Nanobody variants against MinC

The target is the probable septum site-determining protein MinC from Pseudomonadota: MSTGAPTSQKTALEFKSTSLTVPVLLLASNDISLIDQQLKEKVVQAPEFFKNSPLLIDLQKLNAQNLPIDFTEIVAIVRQHGFMPIGLRGGNEQQNGDALAMNLPQHSLHGSNVPLVNKAPAKTLPTPAPEEQKQTSQSIENKLVTQPIRSGQRVYAKGDLIVTATVSAGAEIMAEGNIHIYGSLRGRALAGVLGNVNSRIFCSDLQAELISIAGIYQLSDDLSKYPAHKPVQISLDNQTLIIKDI

The starting nanobody, numbered sequentially along its chain, is: EVQLVESGGGVVQPGGSLRLSCAASGFIISKNQMYWYRQAAGIERELIASIFPLDITLYVDSVKGRFTISRDNSENTMYLQMNSLRAEDTGLYYCAKLTLNPGGPGLPGVPYFYWGQGTLVTVSS

A model of the two together, with the target as the first chain:
Amino acid sequence: MSTGAPTSQKTALEFKSTSLTVPVLLLASNDISLIDQQLKEKVVQAPEFFKNSPLLIDLQKLNAQNLPIDFTEIVAIVRQHGFMPIGLRGGNEQQNGDALAMNLPQHSLHGSNVPLVNKAPAKTLPTPAPEEQKQTSQSIENKLVTQPIRSGQRVYAKGDLIVTATVSAGAEIMAEGNIHIYGSLRGRALAGVLGNVNSRIFCSDLQAELISIAGIYQLSDDLSKYPAHKPVQISLDNQTLIIKDI
Amino acid sequence: EVQLVESGGGVVQPGGSLRLSCAASGFIISKNQMYWYRQAAGIERELIASIFPLDITLYVDSVKGRFTISRDNSENTMYLQMNSLRAEDTGLYYCAKLTLNPGGPGLPGVPYFYWGQGTLVTVSS
């Protein structure tokens, strides 16, 4: 049999995604001795179930209470009892750094209350914080548009967007920062598009199809209650868009 | 509870195509701004595309014209169609949902994300 033509046009390996259900160790106390004792008790109750079991360590409850704990020590205790930790969720910045140093990945959270910041290796904060390391190959730039923005046109600014003309129905304007429209806004305006909740929209005449700050939006039916031809400022307060006179 | 599950990653040659899926549960995908991010080895996660309510879309320059974000509201699933793939597109692809005040000791004015686990895309000759 000839193997003259390598049919390994098919690679030696394949990457696929899957979902696995794994046990979660949810810590409610920072008392290391108590954690150790209770792990021992659980393992004794079902040794074959926990033997070599993968385990996700969740520090969300401790960090929500500002209870300090050493992640390195927890990993050591967990391994001592025969578990195989596969990562951390709900960690603070130091704990996430410790996990990385141990080659343990950070996992996503259900309803994380701590900013999920992949600071060390990948910093894709959807936070519009002034983070120049995104090194957005360019500096953060404000954009000025002095001509009307017509239906079907789209404008994007990495900083603030200032428009001194009409934004027609069917036009879309977006900014990572604030938006100022010195003119009629009849199209769609989306400020803080990377999650900057402190962004504002200022416009001389609010007749928009949609306004949005950090993903919280209102549509034209909801906006028809506000007077046309009157300058307004729009901000986000407690997940509600607030429209006020300027 | 909010969950995001990515799928569809794999190995593809340069110029090839892949379609990624993000199945969402615990919220209505069409009423939320949704994101695709990617992370190459040794590099921070970077935004590549976002979709807003009313199917308003945003793409970074490096993928504009090659990638298309979309969603199927009946399946509560977001998609990323990736065409004309390049070696530089290799990385772990995440979908994400922004939340404000996620029900816990969050800080006002600090955005929080729900992330999926990621799906690996490898573009190699």

All structures here are computed, and every change in binding reflects how a prediction rates that variant's interface rather than a measurement.

1. Q: The starting nanobody is the first incumbent, and its CDR2 residue Pro53 rests against the target's Tyr217. How does Pro53Gly compare?
A: It ranks lower, and the complex cannot be modelled with confidence. Glycine removes the ring that meets Tyr217 and probably loosens the loop as well.

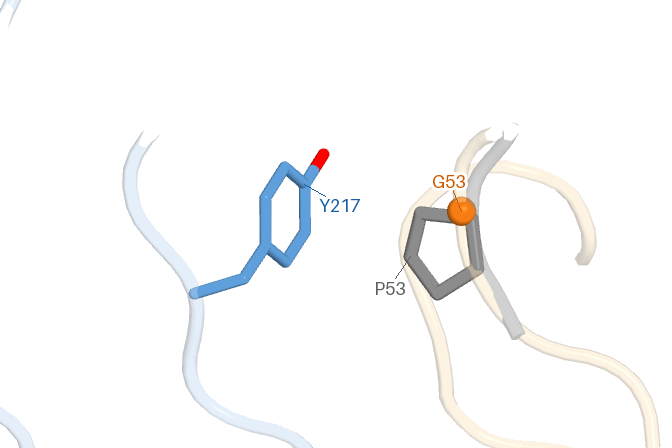
Pro53Gly is shown beside Tyr217, with the old side chain gray, the new residue orange and target residues blue. Here and below, any dashes link polar atoms that lie close in one sampled model; the discussion ignores those that don't recur across predictions.

2. Q: Tyr112 in CDR3 lies against the target's Asn113 and hydrogen-bonds to its backbone. What does Tyr112Ser do?
A: The ranking is about the same, so the incumbent stays. The nanobody adopts a different pose, in which Ser112 has no consistent partner. The Asn113 contact therefore seems dispensable.

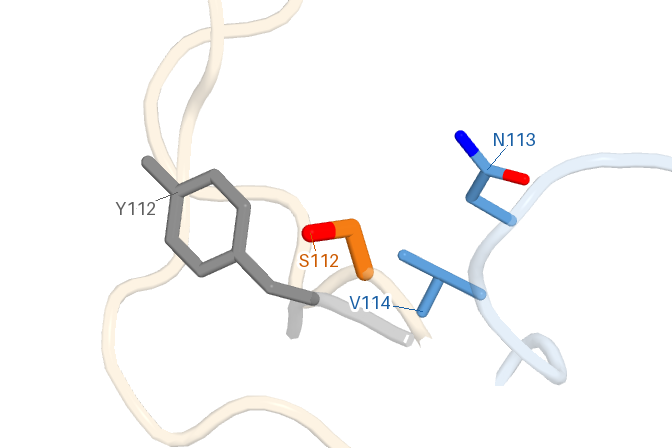
Tyr112Ser is shown with target residues Asn113 and Val114.

3. Q: What if the same tyrosine, with its contact to target Asn113, is replaced through Tyr112Gly?
A: This mutation is expected to reduce affinity, and no reliable pose emerges. Since serine is tolerated, glycine's backbone flexibility is a likelier cause than the missing ring.

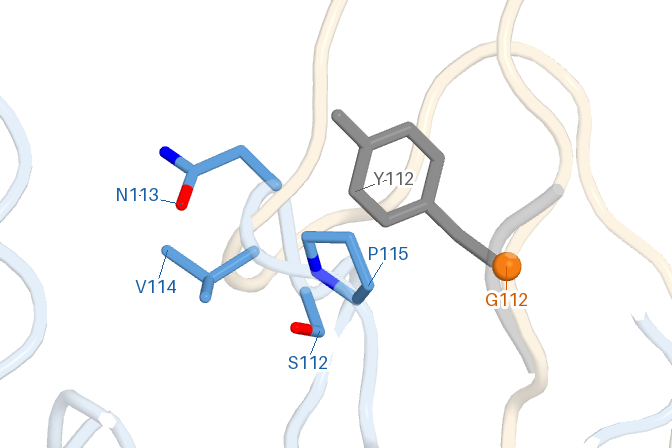
Tyr112Gly is shown near the target stretch from Ser112 to Pro115.

4. Q: Leu58 in CDR2 sits against Tyr156 and Met174 on the target's strands. How does Leu58Ala fare?
A: It ranks far lower, leaving the nanobody's placement uncertain. Alanine is probably too short to cover these hydrophobic side chains.

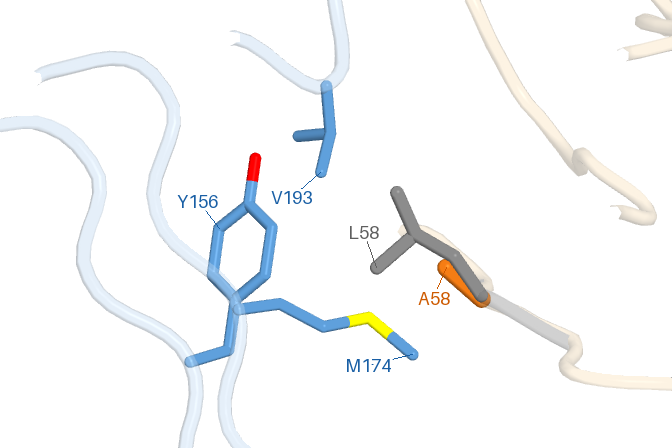
Leu58Ala appears with target residues Tyr156, Met174 and Val193.

5. Q: Leu58Arg puts a long, charged side chain where leucine meets target Tyr156 and Met174. What follows?
A: Predicted affinity falls sharply, again without a dependable pose. Burying a charge here is likely costly. Together with the alanine result, this suggests that the site needs nonpolar bulk.

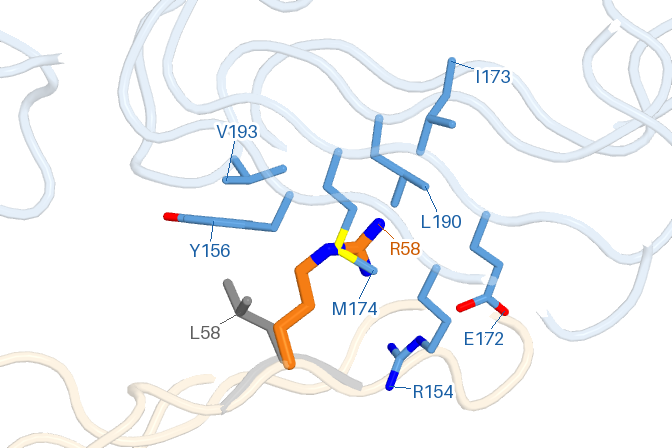
Leu58Arg appears among target residues including Arg154, Tyr156, Glu172 and Met174.

6. Q: Gly104 in CDR3 makes no lasting contact with the target. What is the effect of Gly104Gln?
A: The design is roughly level with the incumbent and is not kept. The pose differs, but Gln104 also finds no regular partner, so its amide apparently adds little.

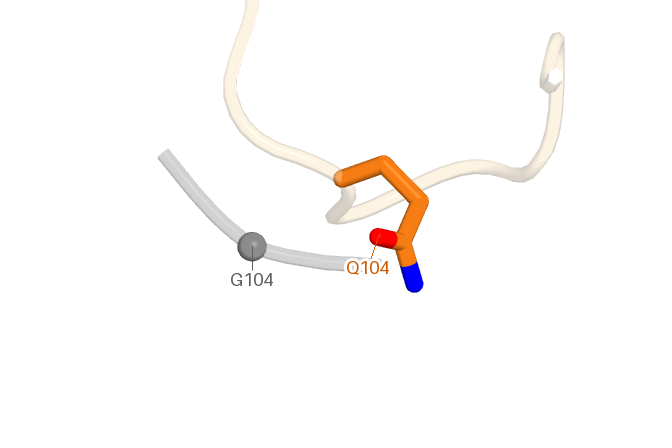
Gly104Gln is shown with no target residue near enough to draw.

7. Q: Ile56 in CDR2 nestles against the target's Glu172, Arg188 and Leu190. How does Ile56Asp rank?
A: It ranks far lower, and no convincing complex is predicted. Although aspartate might pair with Arg188, it probably loses the nonpolar contact with Leu190 and is repelled by Glu172.

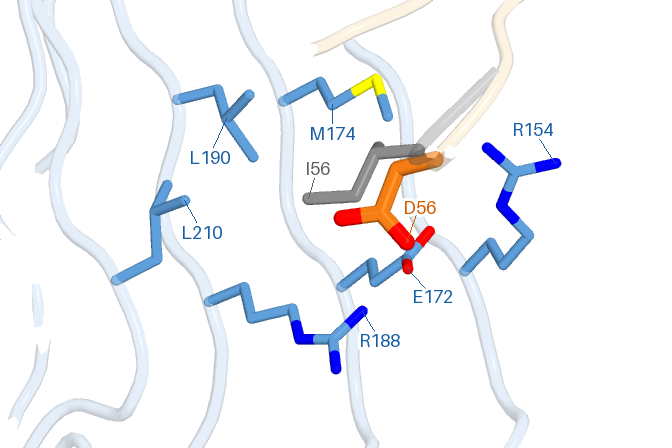
Ile56Asp is drawn with target residues including Glu172, Arg188 and Leu190.

8. Q: Ile56Phe offers an aromatic ring to those same target residues, Glu172, Arg188 and Leu190. What happens?
A: The mutation is expected to reduce affinity greatly, and the pose is unresolved. Hydrophobicity alone seems insufficient, and a broad ring may not fit where the compact, branched isoleucine does.

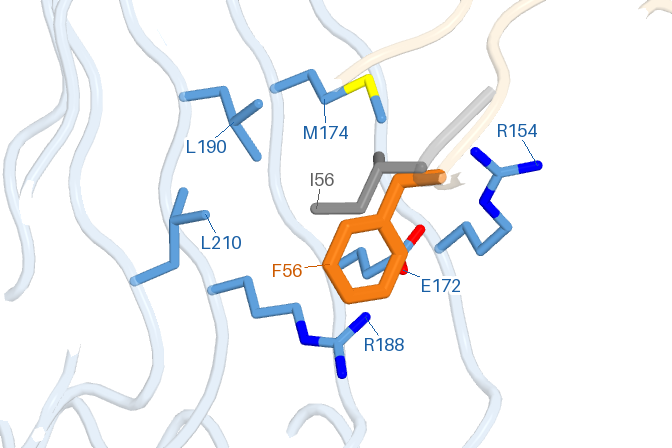
Ile56Phe is drawn with target residues including Glu172, Met174, Arg188 and Leu190.

9. Q: Phe113 in CDR3 has no consistent target contact. How does Phe113Ile compare?
A: It ranks lower and yields no trustworthy pose. Interface contacts do not explain this, though the ring may support the nanobody's own loop.

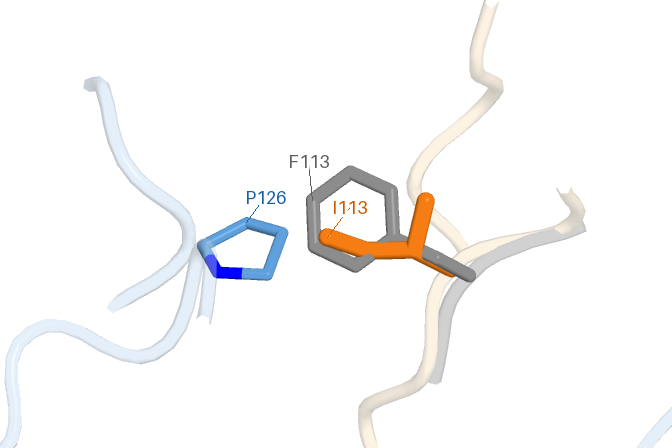
Phe113Ile is shown with target residue Pro126.

10. Q: The incumbent is still the starting nanobody, whose Gly104 has no regular partner on the target. What does Gly104Pro do?
A: It ranks far higher and becomes the incumbent. The nanobody takes a different pose, with Pro104 just grazing the target's Asn238. So light a contact hardly explains the gain. More plausibly, proline restricts CDR3 to a favorable shape in a way that neither glycine nor glutamine can.

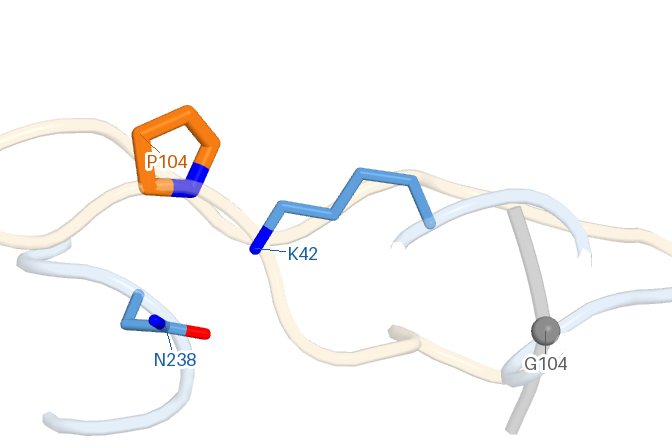
Gly104Pro is shown with target residues Lys42 and Asn238.

11. Q: With Gly104Pro in place, the nanobody's Tyr112 no longer holds a steady target contact. How does adding Tyr112Phe fare?
A: Predicted affinity is essentially unchanged, and the incumbent keeps its tyrosine. The pose shifts, but Phe112 is likewise unengaged, which suggests that the hydroxyl matters little.

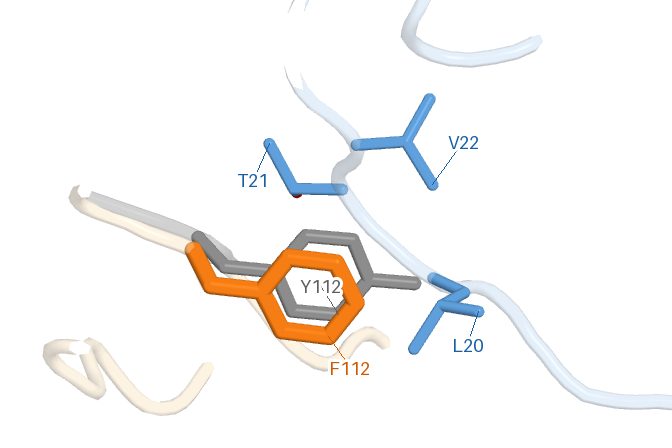
Tyr112Phe appears with target residues Leu20, Thr21 and Val22.

12. Q: Asn101 in CDR3 lightly brushes the target's loop residues Asn238 and Gln239. What comes of Asn101Ile?
A: It is expected to enhance affinity and joins Gly104Pro in the incumbent. Ile101 only skims Asn238. As the pose shifts, the nanobody's Phe52 gains contact with target Met174, while its Gln33 loses both packing against target Gly215 and a hydrogen bond to that residue's backbone. The benefit may be indirect, with the branched side chain influencing how the loop sits.

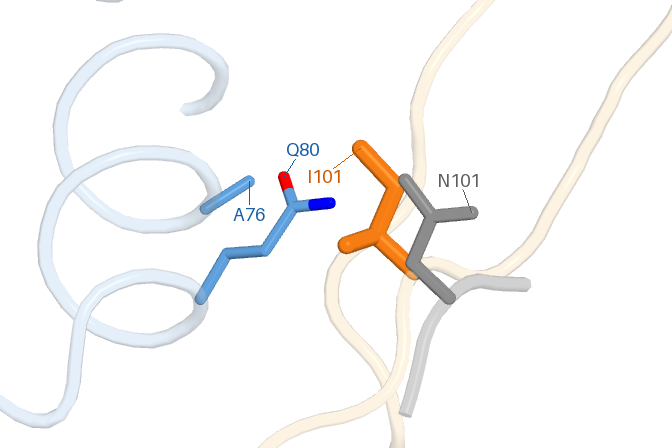
Asn101Ile appears with target residues Ala76 and Gln80.

13. Q: Pro108 in CDR3 leans on Val197 in a target loop. How does Pro108Met rank?
A: It ranks lower. Met108 reaches both Val197 and Leu236, and in the shifted pose the nanobody's Gln33 recovers its Gly215 contacts and hydrogen-bonds to target Ser212. However, the nanobody's Leu47 and Phe52 part from target Leu194 and Met174, respectively, and its Gly106 backbone loses a hydrogen bond to target Asp237. These losses, perhaps caused by a looser loop, seem to outweigh the gains.

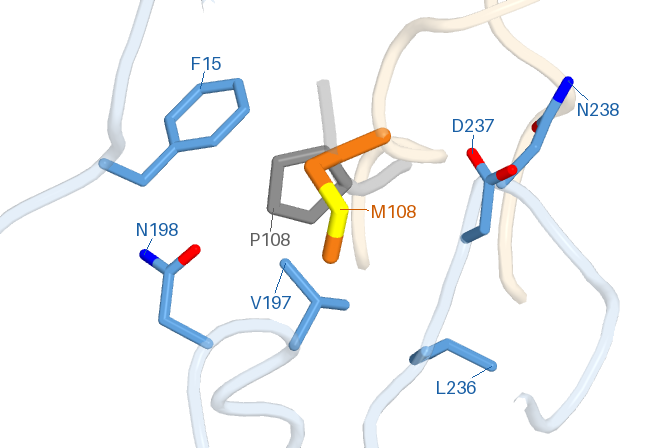
Pro108Met is drawn with target residues including Val197, Leu236 and Asp237.

14. Q: Gln33 in CDR1 hydrogen-bonds to the backbone of the target's Val193. What is the effect of Gln33Phe?
A: The design ranks higher, and this mutation is carried forward with Asn101Ile+Gly104Pro. Phe33 gives up the hydrogen bond and presses against target Leu190 and Gly215. The pose shifts, bringing the nanobody's Ile56 onto target Met174 and its Leu100 onto target Ala214, while its Lys31 backbone hydrogen-bonds to target Tyr217. This largely nonpolar patch probably suits a ring better than an amide.

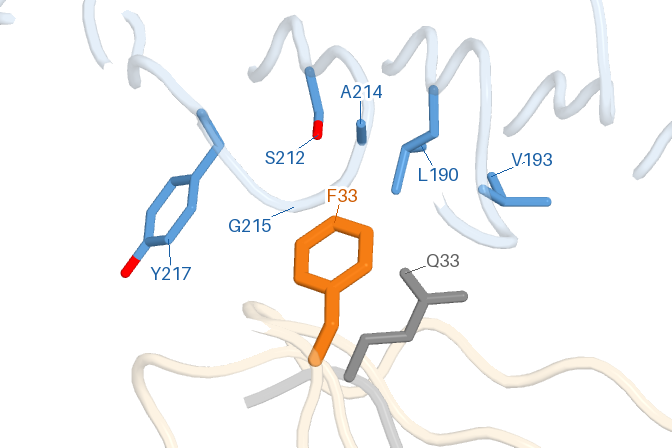
Gln33Phe is drawn with target residues including Leu190, Val193, Gly215 and Tyr217.

15. Q: In this incumbent, the nanobody's Pro108 still rests on target Val197. How does Pro108Ile compare?
A: It is expected to reduce affinity. Ile108 keeps the Val197 contact, but the pose shifts, and the backbones of the nanobody's Gly106 and Gly109 lose their hydrogen bonds to target Asp237 and Asn238, respectively. The nanobody's Leu100 also trades packing against target Ala214 for Gln239. Proline's value thus seems to lie in positioning the neighboring backbone.

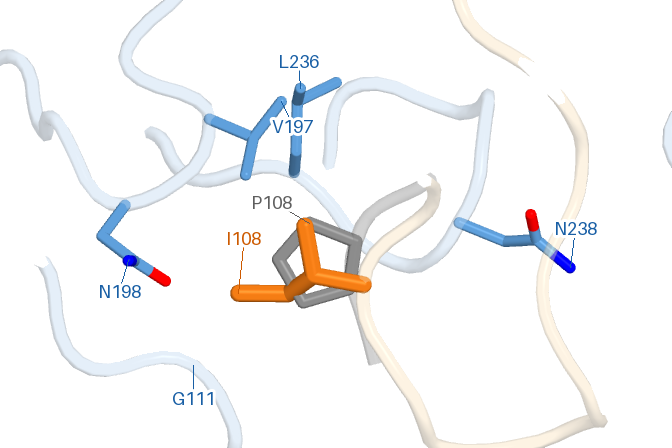
Pro108Ile is shown with target residues including Val197, Leu236 and Asn238.

16. Q: Pro108Glu places a carboxylate where that proline meets target Val197. What results?
A: The design ranks lower, and the incumbent stands. Glu108 makes only glancing contact with target Val197 and Asn198. In the shifted pose, backbone hydrogen bonds are lost from the nanobody's Gly106 to target Asp237, and from its Leu107 and Gly109 to target Asn238. All three replacements for Pro108 break the Asp237 bond, which points to loop shape more than to charge.

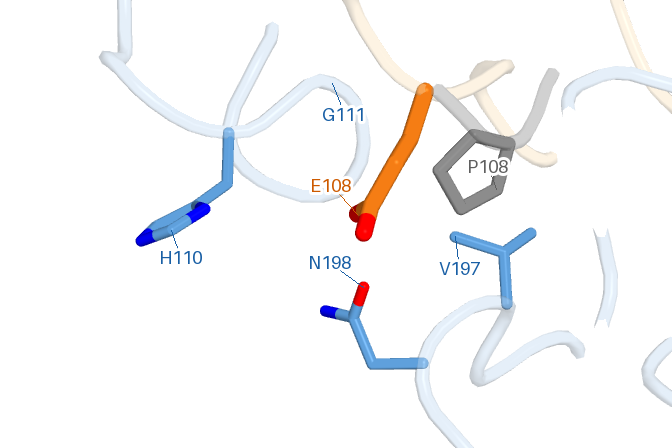
Pro108Glu is shown with target residues including Val197 and Asn198.

The best design overall is Gln33Phe+Asn101Ile+Gly104Pro, which ranks far higher than the start and has a confidently predicted interface. Its sequence is: EVQLVESGGGVVQPGGSLRLSCAASGFIISKNFMYWYRQAAGIERELIASIFPLDITLYVDSVKGRFTISRDNSENTMYLQMNSLRAEDTGLYYCAKLTLIPGPPGLPGVPYFYWGQGTLVTVSS

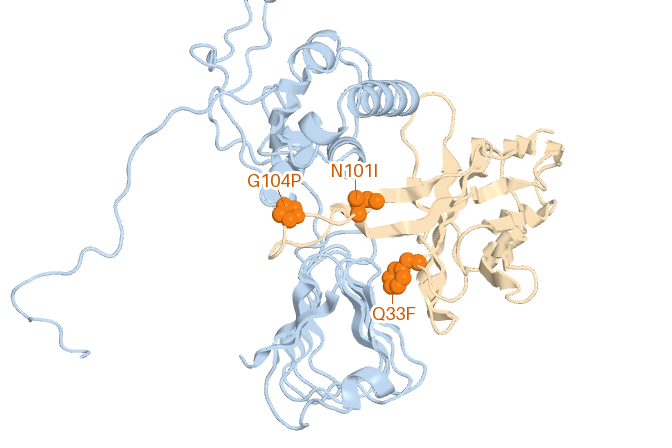
The whole final complex shows the target in pale blue, the nanobody in pale orange and the side chains of Gln33Phe+Asn101Ile+Gly104Pro as orange spheres.

The predictions favor a binder that covers MinC's strands with well-fitted nonpolar side chains. In CDR2, that means proline at 53 against target Tyr217, a compact isoleucine at 56 against Glu172, Met174, Arg188 and Leu190, and leucine at 58 against Tyr156. In CDR1, phenylalanine is preferred to glutamine at 33, over target Leu190 and Gly215. The nanobody's Tyr35, Leu47, Phe52, Leu54, Leu98 and Leu100 extend the modelled interface, although no mutation tests them.

In CDR3, the predictions appear to favor control of loop shape, with isoleucine at 101 and prolines at 104 and 108. That loop uses its backbone to hydrogen-bond with target Asp237, Asn238 and Gln239. Position 112 is more permissive, accepting serine or phenylalanine in the designs where each is tried.

The changes to avoid in the nanobody, by these predictions, are aspartate or a bulky ring at 56, a very short or positively charged side chain at 58, glycine at 53 or 112, isoleucine at 113, and replacement of Pro108, even by a side chain that touches more of the target.